User: How can a nanobody grip a site where nonpolar strand residues lie among charged side chains, beside an acidic loop? The target is a DUF6916 domain-containing protein from Hahella.

Target sequence: MFTHDQFQSNQDKTFYATYDSSQPPLELTLVEVSDKKELGGGFESFSVIFKAGKDKGLMPQQTCAVKNDNCGAHDIFIVPVAEKDDCYLYESVFSYKVGN

Starting nanobody: EVQLVESGGGLVKPGGSLRLSCAASGFTLRFDVMAWFRQAPGKEREFVSKIGLTYHTKYADSVKGRFTISRDNAKNSLYLQMNSLRAEDTAVYYCARLKDYFDGDEWIWGQGTLVTVSS

The predicted pose of the binder on its target:
């Protein structure tokens, strides 16, 4: 799983989403990393926002392989949350138990 | 049409507090990066604070620990709580919405609200 520290260290860097093996990966730029939020019971949560250009269209919500040159590759759930003039914004939410 | 209308400015003594509001119309604030900037007389407009879609915040070093940005998506409004005010905080404060996500820091600006910190 990508960690909060990995995302914080890669603010504004490119991540690559592969969700259609017949096409080049979608380039995602990491634009926002939330603070960690304690949920109780030893669970934490954080979320990230990616942006992508519109040239490949909207990626529908799904779990797909996402890689970054510094962080490796993991399957993550990605949801489109906004359309802007020049991009789409996507959110991934991470919830996990700390210290288990 | 997109509009940002600031309010809550005024005269306050050093050490005092003030809360600025920014009412947004013509768009849903929830899905935008929003910010406060300020411009003191004779100076360039400078970054104060921003808040993202995930409520992640960033502050200029000069205000960190004293100012708190927040938003209320139900009221489509942005706020700046300013505590421990100093004379150097005197400025016109602007609400701002990030316009362009690829080509750098282009912002849509409100008209501003004046904050004066003085004895």
């Amino acid at each position: 799983m990508f960690t909060h520290d990995q995302f914080q260290s890669n603010q504004d860097k490119t991540f690559y989403a592969t969700y259609d093996s017949s096409q080049p990966p979608l380039e995602l730029t990491l634009v926002e990393v939330s603070d960690k939020k304690e949920l109780g019971g030893g669970f934490e949560s954080f979320s990230v926002i990616f942006k992508a250009g519109k040239d490949k269209g909207l990626m529908p919500q799904q779990t797909c392989a996402v890689k970054n040159d510094n962080c490796g590759a993991h399957d993550i759930f990605i949801v489109p949350v906004a359309e802007k003039d020049d991009c789409y914004l996507y959110e991934s939410v991470f919830s996990y138990k700390v210290g288990n | 049409e997109v509009q940002l209308v600031e309010s809550g400015g005024g005269l306050v003594k050093p050490g005092g507090s003030l809360r600025l509001s920014c009412a947004a119309s013509g768009f849903t604030l929830r899905f935008d990066v929003m910010a406060w900037f300020r411009q003191a007389p004779g100076k360039e407009r400078e970054f104060v604070s921003k808040i993202g879609l995930t409520y992640h915040t960033k502050y200029a070093d000069s205000v960190k620990g004293r100012f708190t940005i927040s938003r209320d998506n139900a009221k489509n409004s942005l706020y700046l709580q300013m505590n421990s005010l100093r004379a150097e905080d005197t400025a016109v404060y602007y609400c701002a919405r990030l316009k362009d996500y690829f080509d750098g820091d282009e912002w849509i600006w409100g008209q501003g609200t004046l904050v004066t910190v003085s004895s």

Model: It has to offset the cost of stripping water from polar groups by making hydrogen bonds and burying nonpolar surface. All complexes here are computed models, and the outcomes are predictions, not measurements. Numbering is sequential along each chain, without an antibody scheme.

User: What does changing the binder's leucine 53 to methionine do?

Model: It brings a large predicted gain, making this the best design so far. The starting nanobody cannot be placed reliably on the target, whereas Met53, in CDR2, makes a backbone hydrogen bond to target Glu32 and rests against Glu32, Ile49 and Leu89. Its flexible, unbranched chain may fit this patch better than forked leucine.

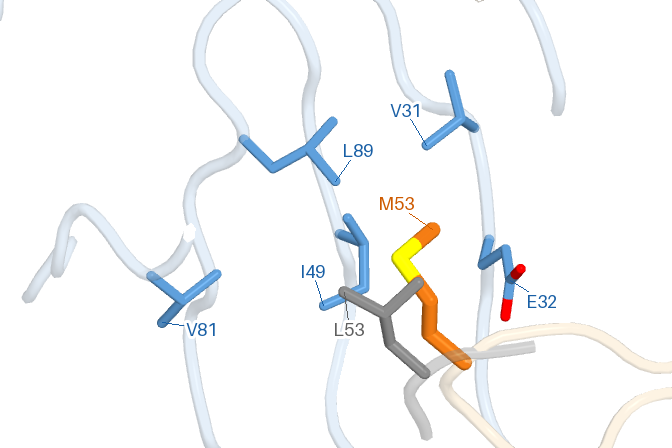
Leucine 53 to methionine, with the old side chain gray, the new one orange and target residues, including Glu32, Ile49 and Leu89, blue. Only one of the repeated predictions is pictured each time, with dashes for its possible hydrogen bonds; the description keeps to bonds found in a majority of the models.

User: Keeping Met53, what about phenylalanine 31 to leucine?

Model: Predicted binding is greatly reduced. In CDR1, Phe31 covers target Ile49, Val81 and Ala82 and has a backbone hydrogen bond to Lys84. The variant has no dependable placement, perhaps because leucine offers less surface than the ring.

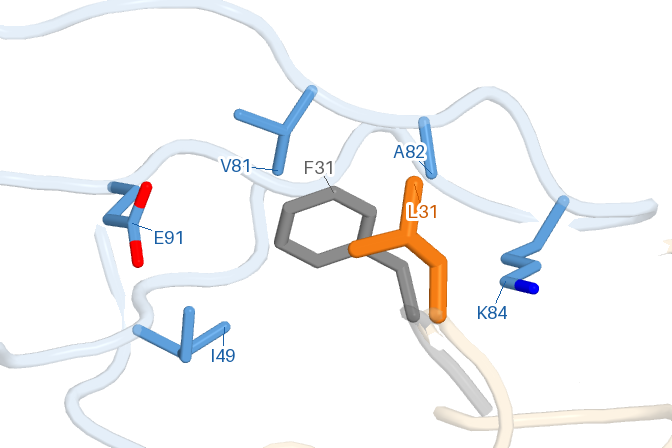
Phenylalanine 31 to leucine, near target Ile49, Val81, Ala82 and Lys84.

User: And aspartate 100 to lysine with tyrosine 101 to leucine, in CDR3?

Model: The predicted effect is strongly negative, and the complex becomes uncertain. Asp100 sits near target Asp85 and Asp86, so lysine might ease repulsion. But Tyr101 lies against target Lys84 and Cys87, with backbone hydrogen bonds to Lys51 and Asp86, and losing its ring could outweigh that. The two effects cannot be separated here.

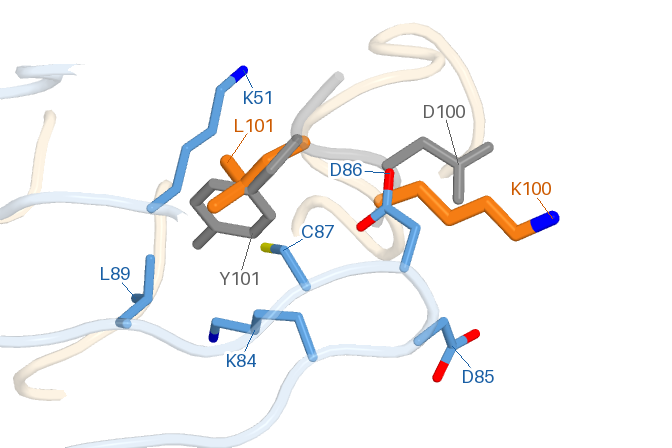
Aspartate 100 to lysine and tyrosine 101 to leucine, near target Lys84, Asp85, Asp86 and Cys87.

User: What about tyrosine 101 to isoleucine alone?

Model: That gives a large predicted loss, with no reliable docking. A branched aliphatic chain apparently cannot stand in for the flat ring against target Lys84 and Cys87.

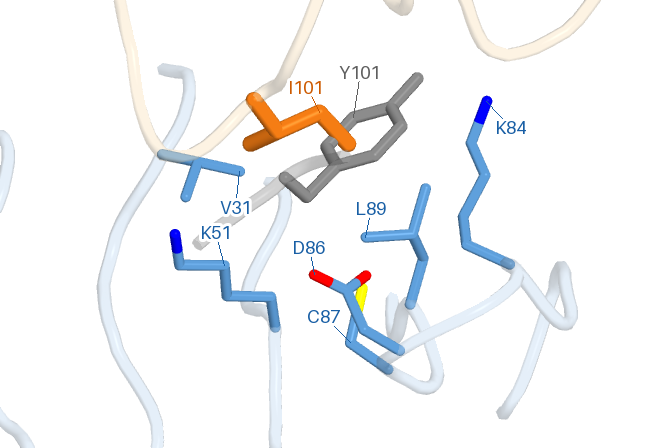
Tyrosine 101 to isoleucine, near target Lys51, Lys84, Asp86 and Cys87.

User: How does glycine 52 to alanine fare?

Model: Predicted binding is reduced. Either residue at this CDR2 position only grazes target Glu32, and binder Phe102 even gains contact with target Asp86, so the contacts do not explain the loss. The loop may need glycine's small size or backbone freedom.

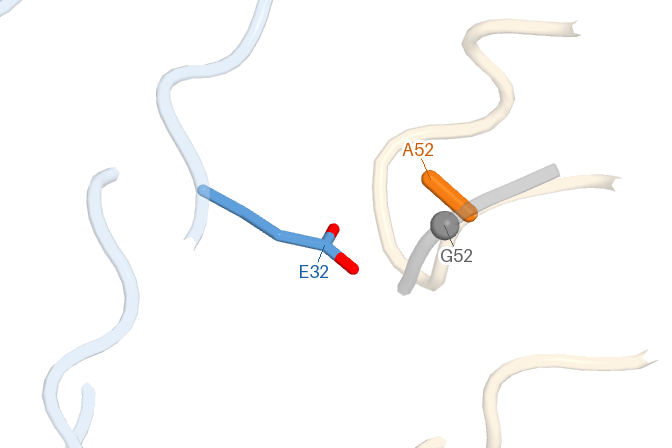
Glycine 52 to alanine, beside target Glu32.

User: And glycine 52 to valine with aspartate 100 to leucine?

Model: The predicted loss is large, and the binder's placement is unresolved. Leucine removes a negative charge near target Asp85 and Asp86 but gives them no polar partner, while valine may crowd CDR2. Either could be responsible.

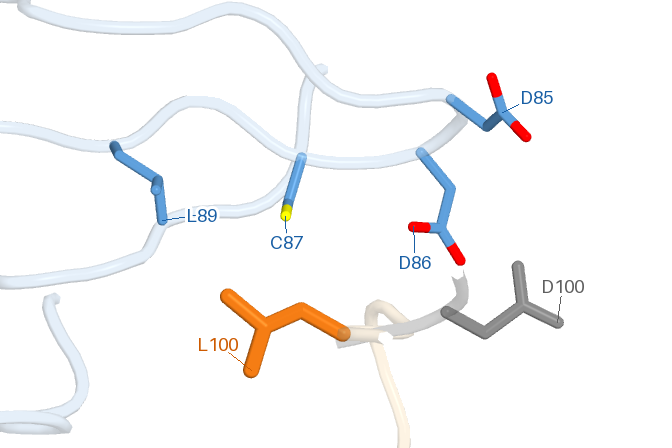
Aspartate 100 to leucine, near target Asp85, Asp86, Cys87 and Leu89.

User: What of glycine 52 to aspartate with lysine 99 to arginine?

Model: Predicted binding falls sharply, leaving no trustworthy complex. Aspartate could repel target Glu32. Arginine keeps the charge of CDR3's Lys99, which brushes target Asp85 and Asp86, so it seems the milder replacement, though neither is isolated.

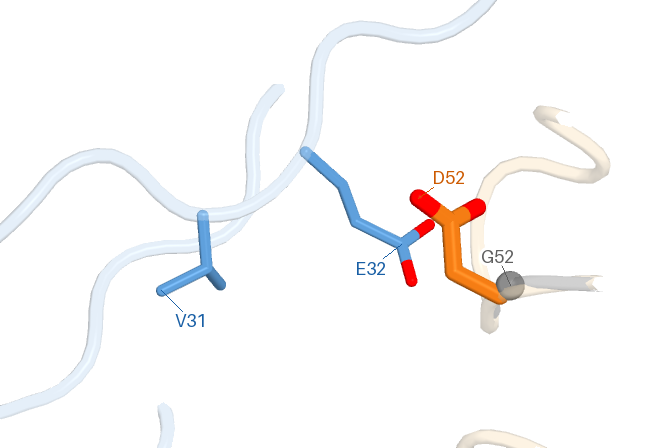
Glycine 52 to aspartate, with the variant laid onto the earlier design's pose, near target Val31 and Glu32.

User: Suppose phenylalanine 31 to leucine comes with methionine 53 to phenylalanine?

Model: The predicted effect is strongly negative, with no settled binding mode. Leu31 is already damaging alone. A ring in place of Met53, which meets target Ile49 and Leu89, does not rescue it, but the ring's own effect is unclear.

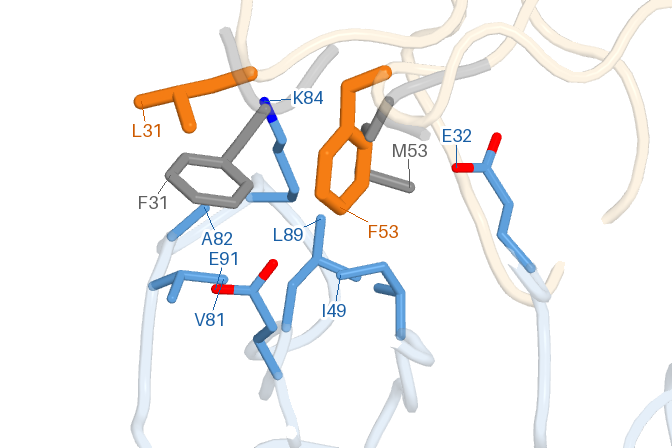
Phenylalanine 31 to leucine and methionine 53 to phenylalanine, near target Ile49, Val81, Ala82 and Leu89.

User: What about phenylalanine 102 to valine with aspartate 103 to glycine?

Model: This CDR3 variant shows a predicted loss. Phe102 spreads across target Lys51, Ala52, Gly53 and Cys87, whereas valine touches only Asp86, keeping the backbone hydrogen bond there. Gly103 gives up a faint contact with target Asp86. The missing ring is a plausible cause, although glycine may also loosen the loop.

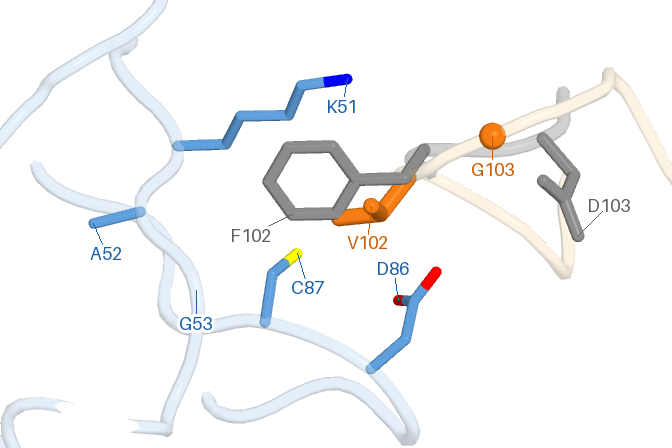
Phenylalanine 102 to valine and aspartate 103 to glycine, near target Lys51, Ala52, Gly53, Asp86 and Cys87.

User: And tyrosine 101 to asparagine?

Model: Predicted binding is reduced. Asn101 merely skims target Leu89, losing tyrosine's contacts with Lys84 and Cys87 and its backbone hydrogen bonds to Lys51 and Asp86. This suggests that the ring helps hold the backbone in place.

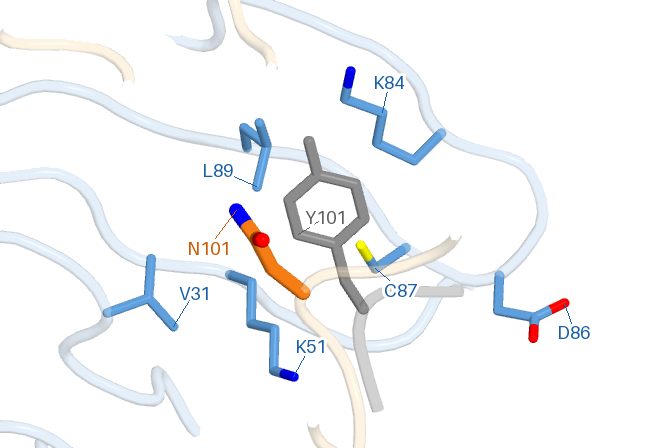
Tyrosine 101 to asparagine, near target Lys51, Lys84, Asp86, Cys87 and Leu89.

User: How about histidine 56 to isoleucine with aspartate 103 to serine?

Model: Predicted binding is improved, and both replacements join Met53 in the best design so far. In CDR2, His56 only brushes target Val33 and Asp35, while Ile56 settles against Ser34. Ser103 still grazes target Asp86, now without a like charge. Closer packing, less repulsion or both may contribute.

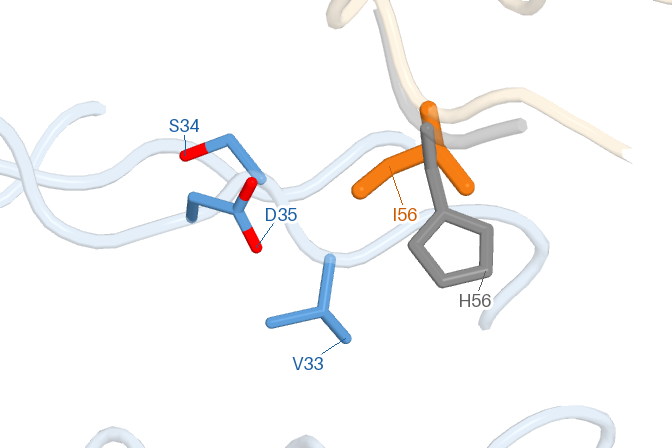
Histidine 56 to isoleucine, near target Val33, Ser34 and Asp35.

User: From there, what do isoleucine 56 to asparagine and phenylalanine 102 to arginine do?

Model: They cause a large predicted loss. Asn56 leaves target Ser34 and only skims Glu32 and Val33. Arg102 retains the backbone hydrogen bond to target Asp86 but none of the ring's packing. Binder Lys99 and Tyr101 also lose contact with target Asp85 and Leu89, respectively. Polar replacements seem to loosen both loops.

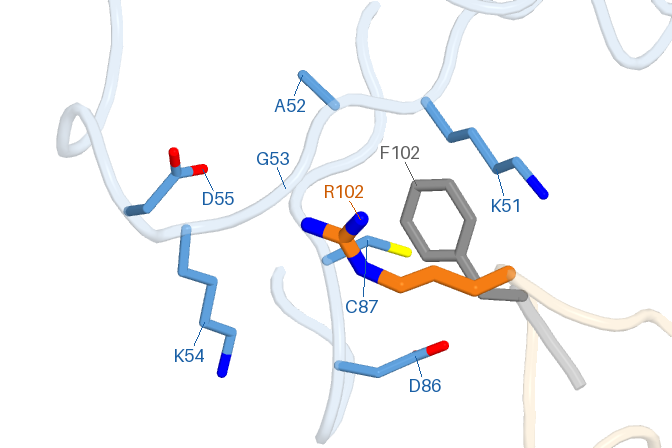
Phenylalanine 102 to arginine, near target Lys51, Ala52, Gly53, Asp86 and Cys87.

User: And arginine 30 to proline with serine 103 to glycine?

Model: The predicted effect is strongly negative, and no reliable complex emerges. Binder Arg30 and Ser103 have only marginal contacts, with target Glu91 and Asp86 respectively, which explain little. Proline may distort CDR1, or glycine may make CDR3 too mobile.

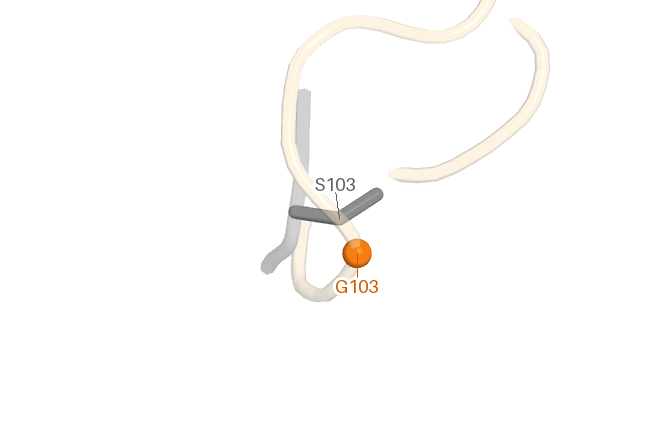
Serine 103 to glycine, with no target residue close enough to be drawn.

User: What happens with methionine 53 to asparagine?

Model: Predicted binding drops steeply, and the docking becomes uncertain. A short polar amide is probably a poor substitute for methionine against the target's nonpolar Ile49 and Leu89.

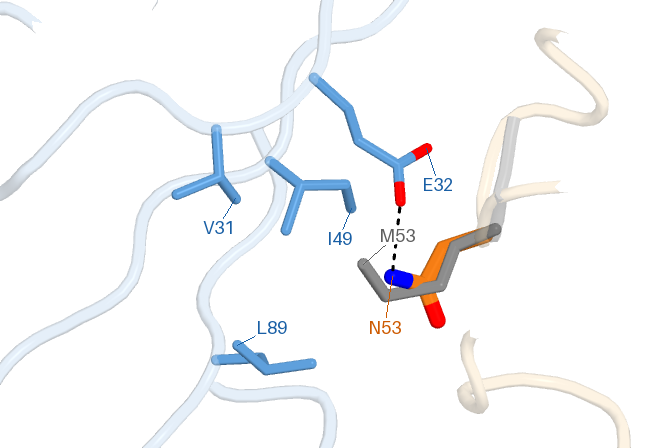
Methionine 53 to asparagine, near target Glu32, Ile49 and Leu89.

User: How does phenylalanine 31 to leucine fare with Ile56 and Ser103 present?

Model: It again gives a large predicted loss. Yet Leu31 keeps the contacts with target Val81 and Ala82 and the backbone hydrogen bond to Lys84. Elsewhere, binder Lys99 leaves target Asp85 and binder Phe102 gains contact with target Asp86. These shifts do not readily explain so large an effect.

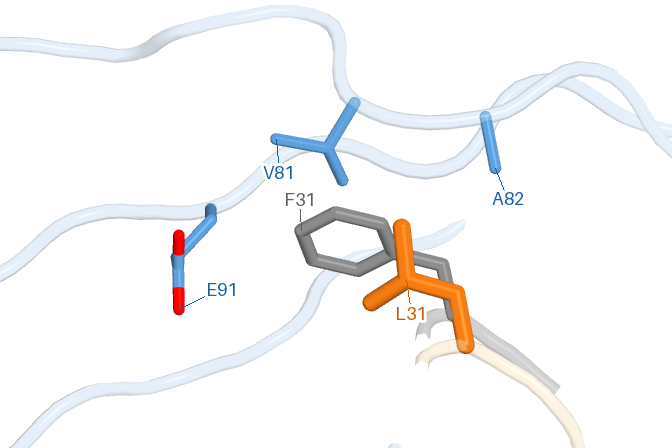
Phenylalanine 31 to leucine, near target Val81, Ala82 and Glu91.

User: What about phenylalanine 31 to tryptophan with threonine 54 to leucine?

Model: The predicted effect is positive, and this becomes the best design so far. Trp31 keeps phenylalanine's contacts and adds target Ile49 and Glu91. In CDR2, Leu54 gives up threonine's side-chain hydrogen bond to target Glu32 but keeps the backbone one, and extends its packing from Ser34 and Ile49 to Glu32, Ser47 and Val48.

Binder Tyr55 and Ile56 gain backbone hydrogen bonds to target Glu32, and Ile56 takes over from Met53 in leaning against it. Broader burial and better backbone pairing probably help, though neither replacement can be credited alone.

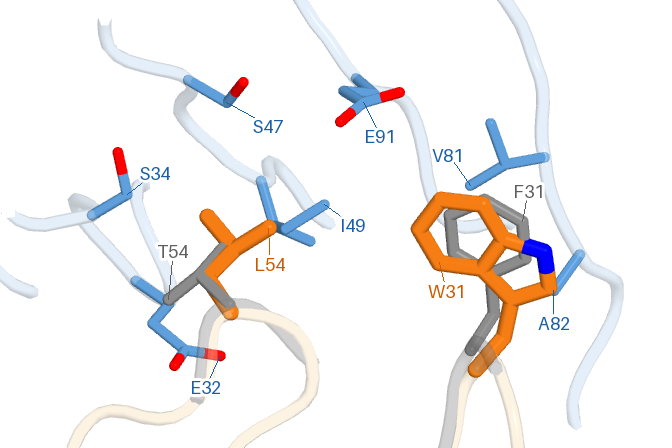
Phenylalanine 31 to tryptophan and threonine 54 to leucine, near target Glu32, Ser47, Ile49, Val81 and Glu91.

User: On that design, what does phenylalanine 102 to glycine do?

Model: It produces a predicted loss. The backbone hydrogen bond to target Asp86 survives, but contacts with Lys51, Ala52, Gly53 and Cys87 vanish, and binder Tyr101 leaves target Leu89. The ring appears both to cover the target and to brace its neighbor.

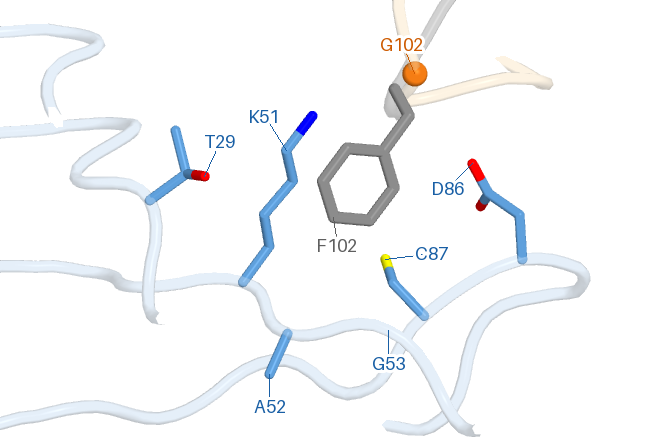
Phenylalanine 102 to glycine, near target Lys51, Ala52, Gly53, Asp86 and Cys87.

User: And leucine 54 to asparagine with isoleucine 56 to tyrosine?

Model: Predicted binding is greatly reduced. Asn54 trades packing against target Ser47 and Val48 for a hydrogen bond to Ser47. Tyr56 makes no lasting contact, and binder Tyr55 loses its backbone hydrogen bond to target Glu32, though binder Met53 regains packing there. The new polar bond apparently cannot offset the disturbed CDR2 pairing.

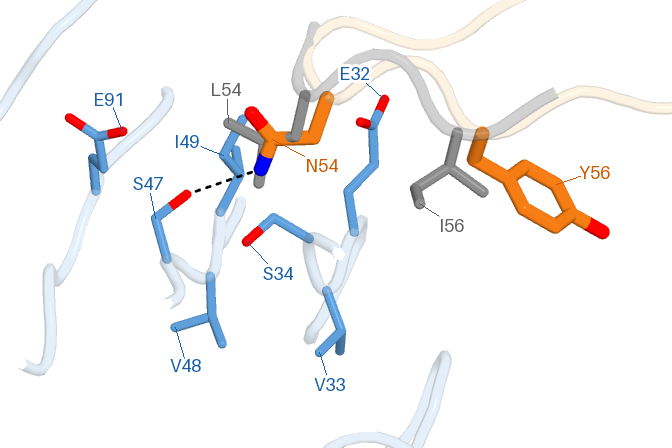
Leucine 54 to asparagine and isoleucine 56 to tyrosine, near target Glu32, Ser34, Ser47, Val48 and Ile49.

User: Which design is best overall?

Model: The one carrying Trp31, Met53, Leu54, Ile56 and Ser103. It shows a large predicted gain over the start, and its interface is modelled with confidence.

Its sequence: EVQLVESGGGLVKPGGSLRLSCAASGFTLRWDVMAWFRQAPGKEREFVSKIGMLYITKYADSVKGRFTISRDNAKNSLYLQMNSLRAEDTAVYYCARLKDYFSGDEWIWGQGTLVTVSS

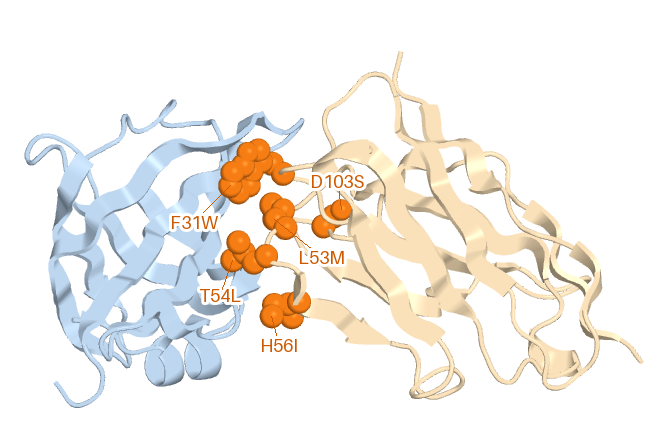
The whole final complex, with the target pale blue, the binder pale orange and side chains that differ from the start as orange spheres.

User: What does this target want from a binder?

Model: The predictions favor nonpolar and aromatic side chains surrounding backbone hydrogen bonds. In CDR1, that means a large aromatic at 31 over target Ile49, Val81 and Ala82, while binder Asp32 forms a salt bridge with target Lys84. In CDR2, they favor glycine at 52, methionine at 53 against target Ile49 and Leu89, and aliphatic residues at 54 and 56, with the backbone bonding to target Glu32. In CDR3, they favor the rings of Tyr101 and Phe102 around target Cys87. Support for binder Trp31, Leu54, Ile56 and Ser103 comes only from paired replacements.

They argue against shrinking those rings, enlarging Gly52 or putting asparagine at 53, and, less certainly, against asparagine at 54 or 56 and glycine at 103. Binder Asp100 remains near the target's acidic loop, but its replacements appear only in pairs with predicted losses, so the value of removing that charge is unknown.